Target, an EscE/YscE/SsaE family type III secretion system needle protein co-chaperone from Actinomycetes: MSLAELQQLLTAAVSGLADARAHSERATGLLGEARQALVDAQAKADPWLPSQYAQAVEGLDQLLVRLSTAEDLVSGYRARL

Starting minibinder, 67 residues: SKSKPAIKEIFKELIKAKEKIDKALEILKKVASDDDEIDKARKAVKEVLKEFEDEVDKFKEIMKELK

Predicted structure:
Amino acid sequence: MSLAELQQLLTAAVSGLADARAHSERATGLLGEARQALVDAQAKADPWLPSQYAQAVEGLDQLLVRLSTAEDLVSGYRARL
Amino acid sequence: SKSKPAIKEIFKELIKAKEKIDKALEILKKVASDDDEIDKARKAVKEVLKEFEDEVDKFKEIMKELK
Repeated sequence: MSLAELQQLLTAAVSGLADARAHSERATGLLGEARQALVDAQAKADPWLPSQYAQAVEGLDQLLVRLSTAEDLVSGYRARL
Repeated sequence: SKSKPAIKEIFKELIKAKEKIDKALEILKKVASDDDEIDKARKAVKEVLKEFEDEVDKFKEIMKELK
């Protein structure tokens, strides 16, 4: 495998991970909007969110961190070629 | 109510993300190298793919409860 072929594979992999991060960031934005809509619909001084929502928010935030870490590892390897 | 359509869209975005990660892993398997750094990177991508599958399952369960 040539260096050029290796660089092309790694660039394609990084592009795929970046696309996944963009979709995940859109999901995070949608979740924030959904949380605000739930709060607004309750019309309470102390609104409540289902525990499943809170768990989903935390899980998605952790996924974004881990996805960015994996993307950085692939990009780092590519940069050292 | 209004949260159901948003949860469906979140689910669609996470499925798209999972598909992109899966394709990236397939590409990384074509990299013919025994280098420890690329092995670490492939392992990290495998691990995040599993975590995305778990997160997708969480949203799938939320969608069932909204029906």

The site was a largely helical surface rich in leucine and alanine, with charged target residues such as D19, R26, R66 and R80 along it. Binder helix 1 lay mainly against target L9 to L31, and helix 2 against target Q52 to R80. All structures and effects described here were predicted, and no binding measurements were involved. Each mutant was made from, and compared with, the best design so far, called the working design.

## Mutant 1

With S to N at position 3 and F to Y at position 52, predicted association with the target seemed to hold. The new tyrosine hydroxyl allowed a hydrogen bond to target S24, while the ring kept target L63 and lost L67. Binder N3, like the serine, only grazed the target. Neither edit was kept.

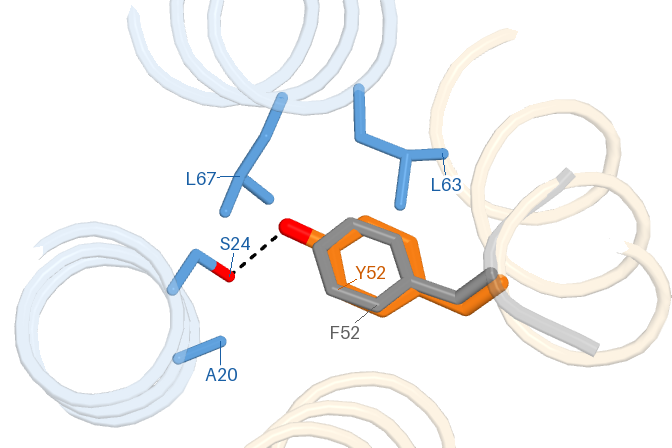
F to Y at position 52, with the old side chain gray, the new one orange, and target S24, L63 and L67 blue. These views use one predicted model apiece and draw its polar contacts as dashes; the text goes by what most predictions agree on, which may be fewer bonds.

## Mutant 2

E to Q at position 13 and I to Q at position 21 appeared to compromise modelled binding. Binder Q13 still hydrogen-bonded to target H23 but lacked the charge for the salt bridge with R26. Binder Q21 put an amide in a nonpolar patch and lost target L17. Either change could have been responsible, and both were discarded.

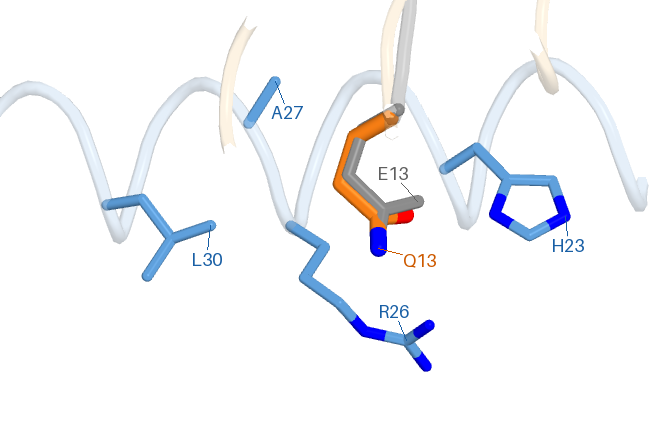
E to Q at position 13, beside target H23, R26 and A27.

## Mutant 3

L to W at position 14 and I to E at position 27, placed in the working design, shifted predicted binding unfavorably. Binder I27 had lain against target L9, A12 and A13, whereas glutamate kept only A12, suggesting that charge suited this patch poorly. The bulky binder W14 traded target A27 for L60 and may also have contributed. The pair was dropped.

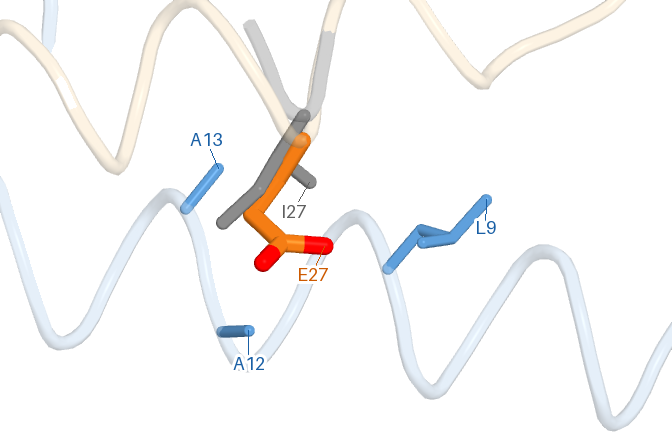
I to E at position 27, beside target L9, A12 and A13.

## Mutant 4

The binding prediction for S to A at position 3 and K to I at position 58 was a gain. Both original residues had only skimmed the target. Binder A3, early in helix 1, now rested on target A34 and L38, and binder I58, in helix 2, on target Q55 and A56. Added nonpolar contact plausibly helped, though neither edit was tested alone. Both entered the working design.

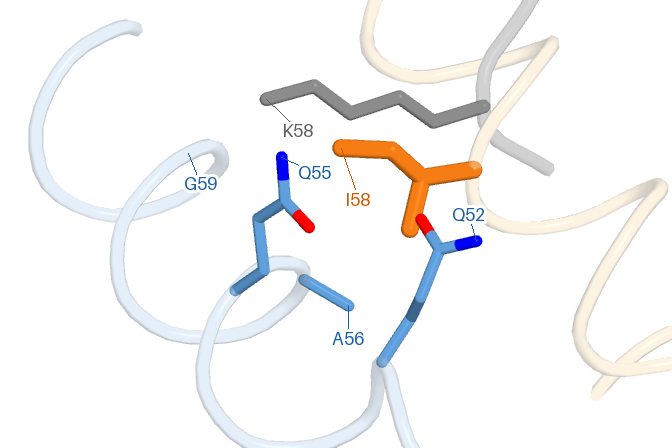
K to I at position 58, beside target Q52, Q55, A56 and G59.

## Mutant 5

With S to F at position 1 and D to K at position 35, computed association seemed to deteriorate. Binder F1 reached target E33 and A37, where serine had made little contact. In the binder's loop, K35 stayed on target Y77 but lost the salt bridge to R80. A positive charge near that arginine may have been costly. Neither edit was retained.

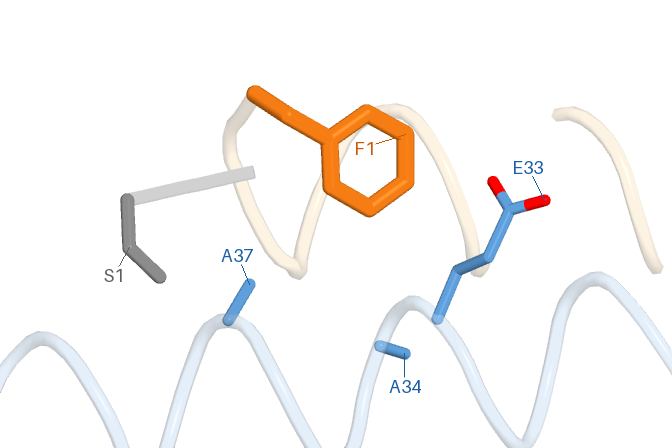
S to F at position 1, with the old binder laid onto the new pose, beside target E33, A34 and A37.

## Mutant 6

A to K at position 6 and V to I at position 48 appeared to boost predicted binding. Binder K6 preserved the contact with target A34 and added a salt bridge to E33. Binder I48 met target R66 and L67 as valine had, perhaps filling the space more fully. Their contributions were not separated, and both joined the working design.

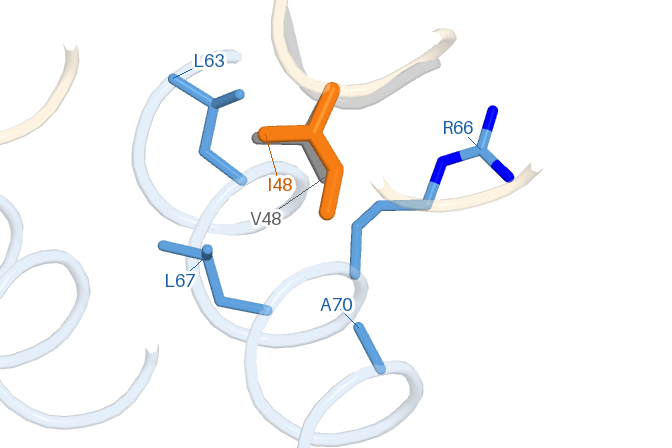
V to I at position 48, beside target R66 and L67.

## Mutant 7

I to N at position 38 and F to W at position 52 left modelled binding where it was. Binder N38 maintained the contact with target Y77, while the larger W52 lost most of the packing against target L63. Small contact gains elsewhere may have compensated. The working design was unchanged.

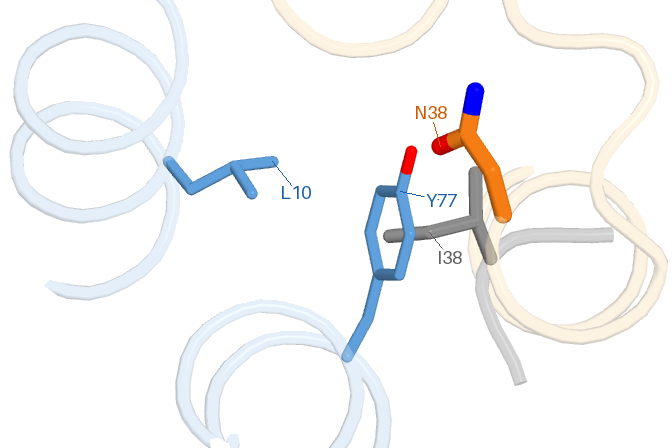
I to N at position 38, beside target L10 and Y77.

## Mutant 8

The prediction for I to F at position 38 and E to N at position 61 was no change in binding. Binder F38 reached target L10 as well as Y77, and binder N61 turned a glancing contact with target Q52 into a hydrogen bond. Binder E37 lost its salt bridge to target R80, possibly offsetting these additions. Neither edit was kept.

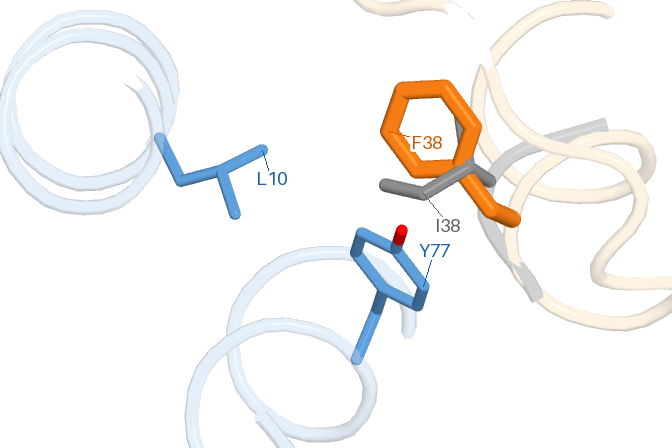
I to F at position 38, beside target L10 and Y77.

## Mutant 9

With E to N at position 47 and I to F at position 62, predicted association seemed to hold. Binder N47 gave up a salt bridge to target R66. The ring of binder F62 extended beyond target P50 and Q52 to L31, L38 and Y53. The effects may have cancelled, and the pair was set aside.

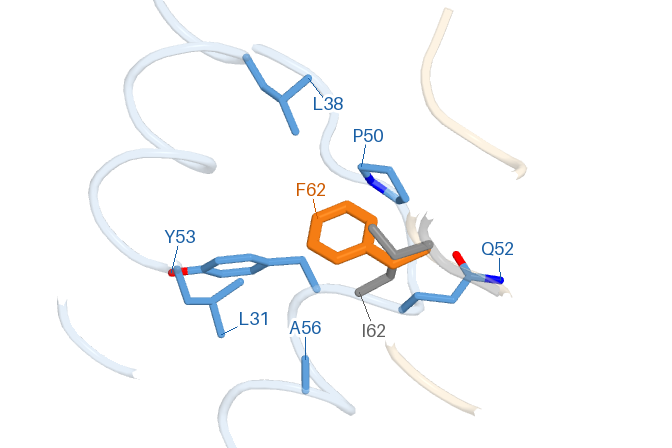
I to F at position 62, beside target L31, L38, P50, Q52 and Y53.

## Mutant 10

E to M at position 51 and I to T at position 58 appeared neutral for computed binding. Binder M51 lost the salt bridge to target R66 but lay along Q62, L63 and R66, perhaps substituting packing for charge pairing. The smaller binder T58 kept target Q52 and A56 but lost Q55. Neither was adopted.

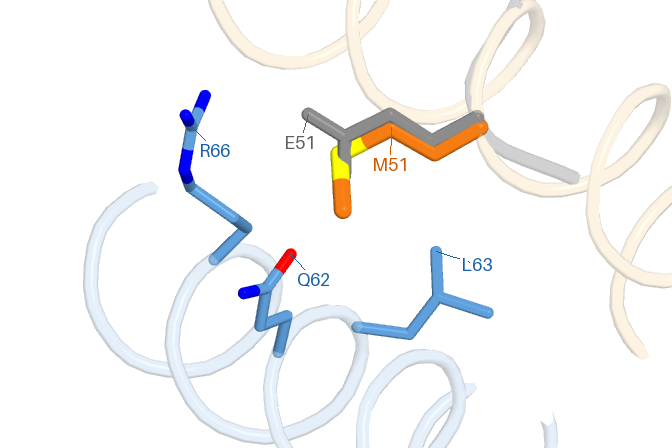
E to M at position 51, beside target Q62, L63 and R66.

## Mutant 11

D to Y at position 35 and E to N at position 55, placed in the working design, left predicted binding about level. Binder Y35 exchanged the salt bridge to target R80 for contact with L6. The shorter binder N55 kept only target G59, losing A56, L63 and a hydrogen bond to the L60 backbone. The contacts did not explain this tolerance. Both edits were dropped.

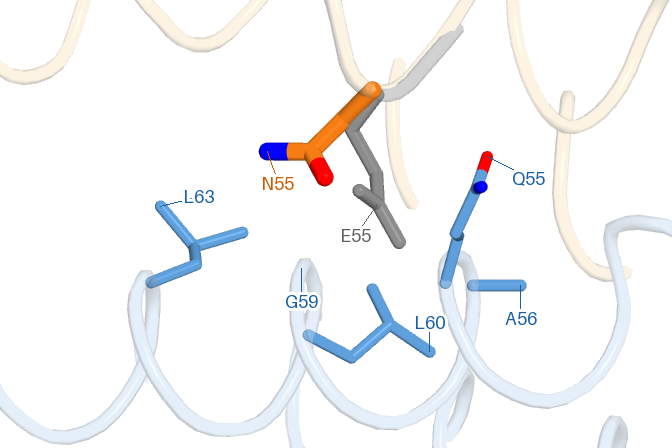
E to N at position 55, beside target A56, G59, L60 and L63.

## Mutant 12

The computed result for K to A at position 6 and L to M at position 14 was no change in binding. The reversion removed the salt bridge to target E33, while binder M14 settled against target L60, which leucine had only brushed. Either that bridge mattered little or methionine made up for it. The working design kept K6 and L14.

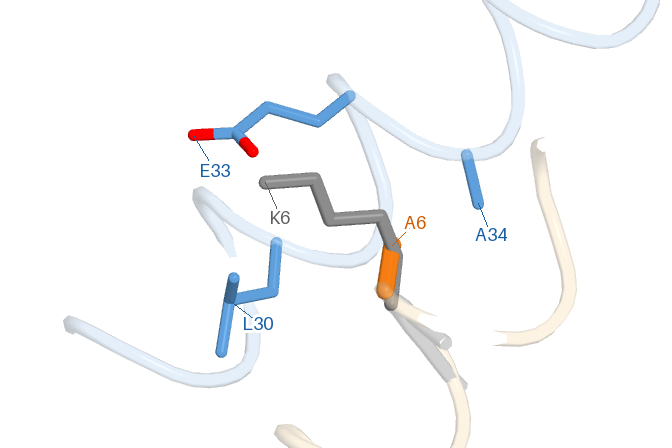
K to A at position 6, beside target E33 and A34.

## Mutant 13

With K to L at position 20 and K to D at position 30, modelled association seemed steady. Binder L20 still covered target D19 and A20 without lysine's salt bridge to D19, suggesting that a hydrocarbon chain sufficed. Binder position 30 remained marginal to target M1 and L9. Neither edit was carried forward.

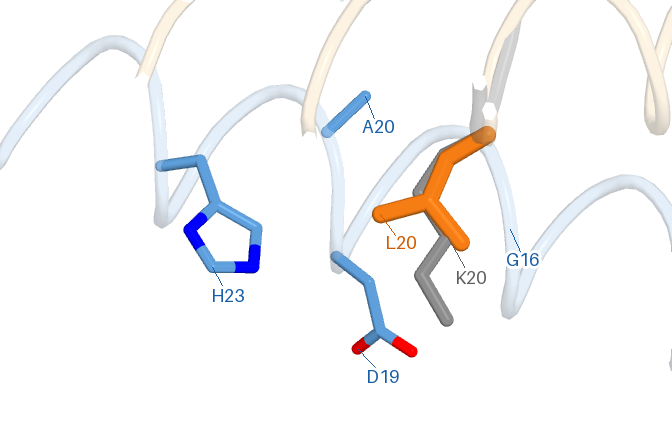
K to L at position 20, beside target D19 and A20.

## Mutant 14

I to M at position 21 and E to D at position 47 appeared neutral for predicted binding. Binder M21 kept target A20 and L67 and added L17, which, set against the glutamine in mutant 2, was consistent with a nonpolar preference. The shorter binder D47 no longer bridged to target R66. The pair was not retained.

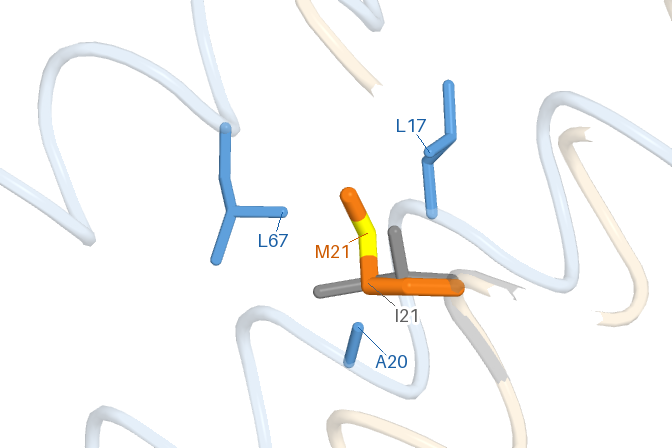
I to M at position 21, beside target L17, A20 and L67.

## Mutant 15

I to Q at position 48 and E to Q at position 65 left computed binding much as it was. Binder Q48 stayed against target R66 and L67 and hydrogen-bonded to the L63 backbone, which may have accommodated its polarity. Binder Q65 kept the bond to the target S51 backbone, while a further hydrogen bond moved from S51 to Q52. Neither was adopted.

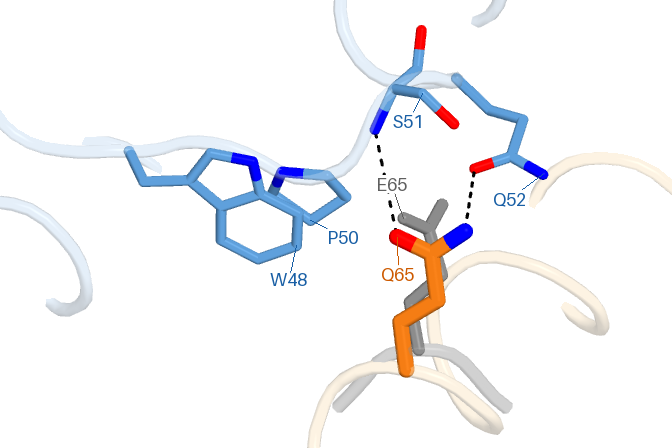
E to Q at position 65, beside target P50, S51 and Q52.

## Mutant 16

The binding prediction for E to V at position 9 and I to F at position 27 was no change. Binder V9 rested on target L30 as glutamate had. Binder F27 preserved the contacts with target L9, A12 and A13, suggesting that this patch accepted either a branched or an aromatic nonpolar group. Neither edit was kept.

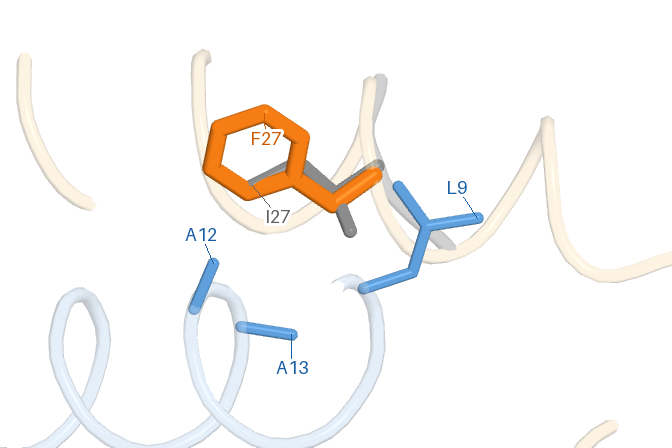
I to F at position 27, beside target L9, A12 and A13.

## The resulting design

The best design combined mutants 4 and 6: S to A at position 3, A to K at position 6, V to I at position 48 and K to I at position 58. It was predicted to bind far better than the start, with a confidently modelled interface.

Final sequence: SKAKPKIKEIFKELIKAKEKIDKALEILKKVASDDDEIDKARKAVKEILKEFEDEVDIFKEIMKELK

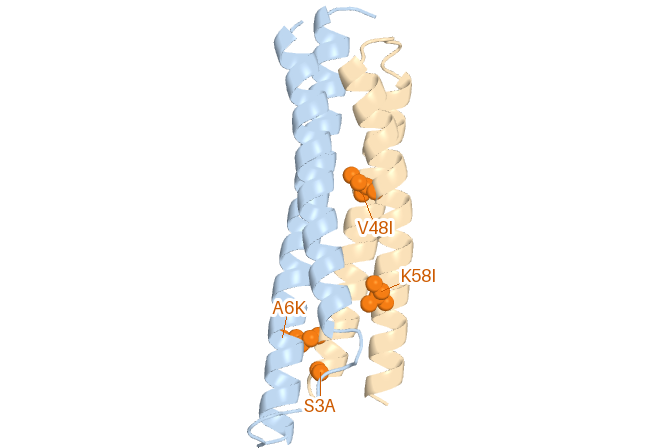
The whole final complex, with the target pale blue, the binder pale orange, and side chains differing from the start as orange spheres.

The predictions favored nonpolar contact along both binder helices, carried by I10, I21, I27, L28, I48, F52 and F59 and extended by A3 and I58. Methionine at position 21 and phenylalanine at 27 were tolerated, as were glutamine at 48 and threonine at 58, which preserved much of the packing. Mutants with larger aromatics at 38, 52 or 62 brought no net gain.

Around this core, binder K6, E13 and K20 paired with target E33, R26 and D19, respectively. Binder E47 and E51 paired with target R66, and binder D35 and E37 with target R80. Most of these bridges could be lost in some mutant without predicted cost, so they seemed replaceable.

Because edits came in pairs, all single-position preferences were inferences. On that basis, the predictions favored keeping an acid at binder position 13 and nonpolar side chains at 21 and 27, while avoiding a positive charge at 35 and, possibly, bulky aromatics at 1 and 14.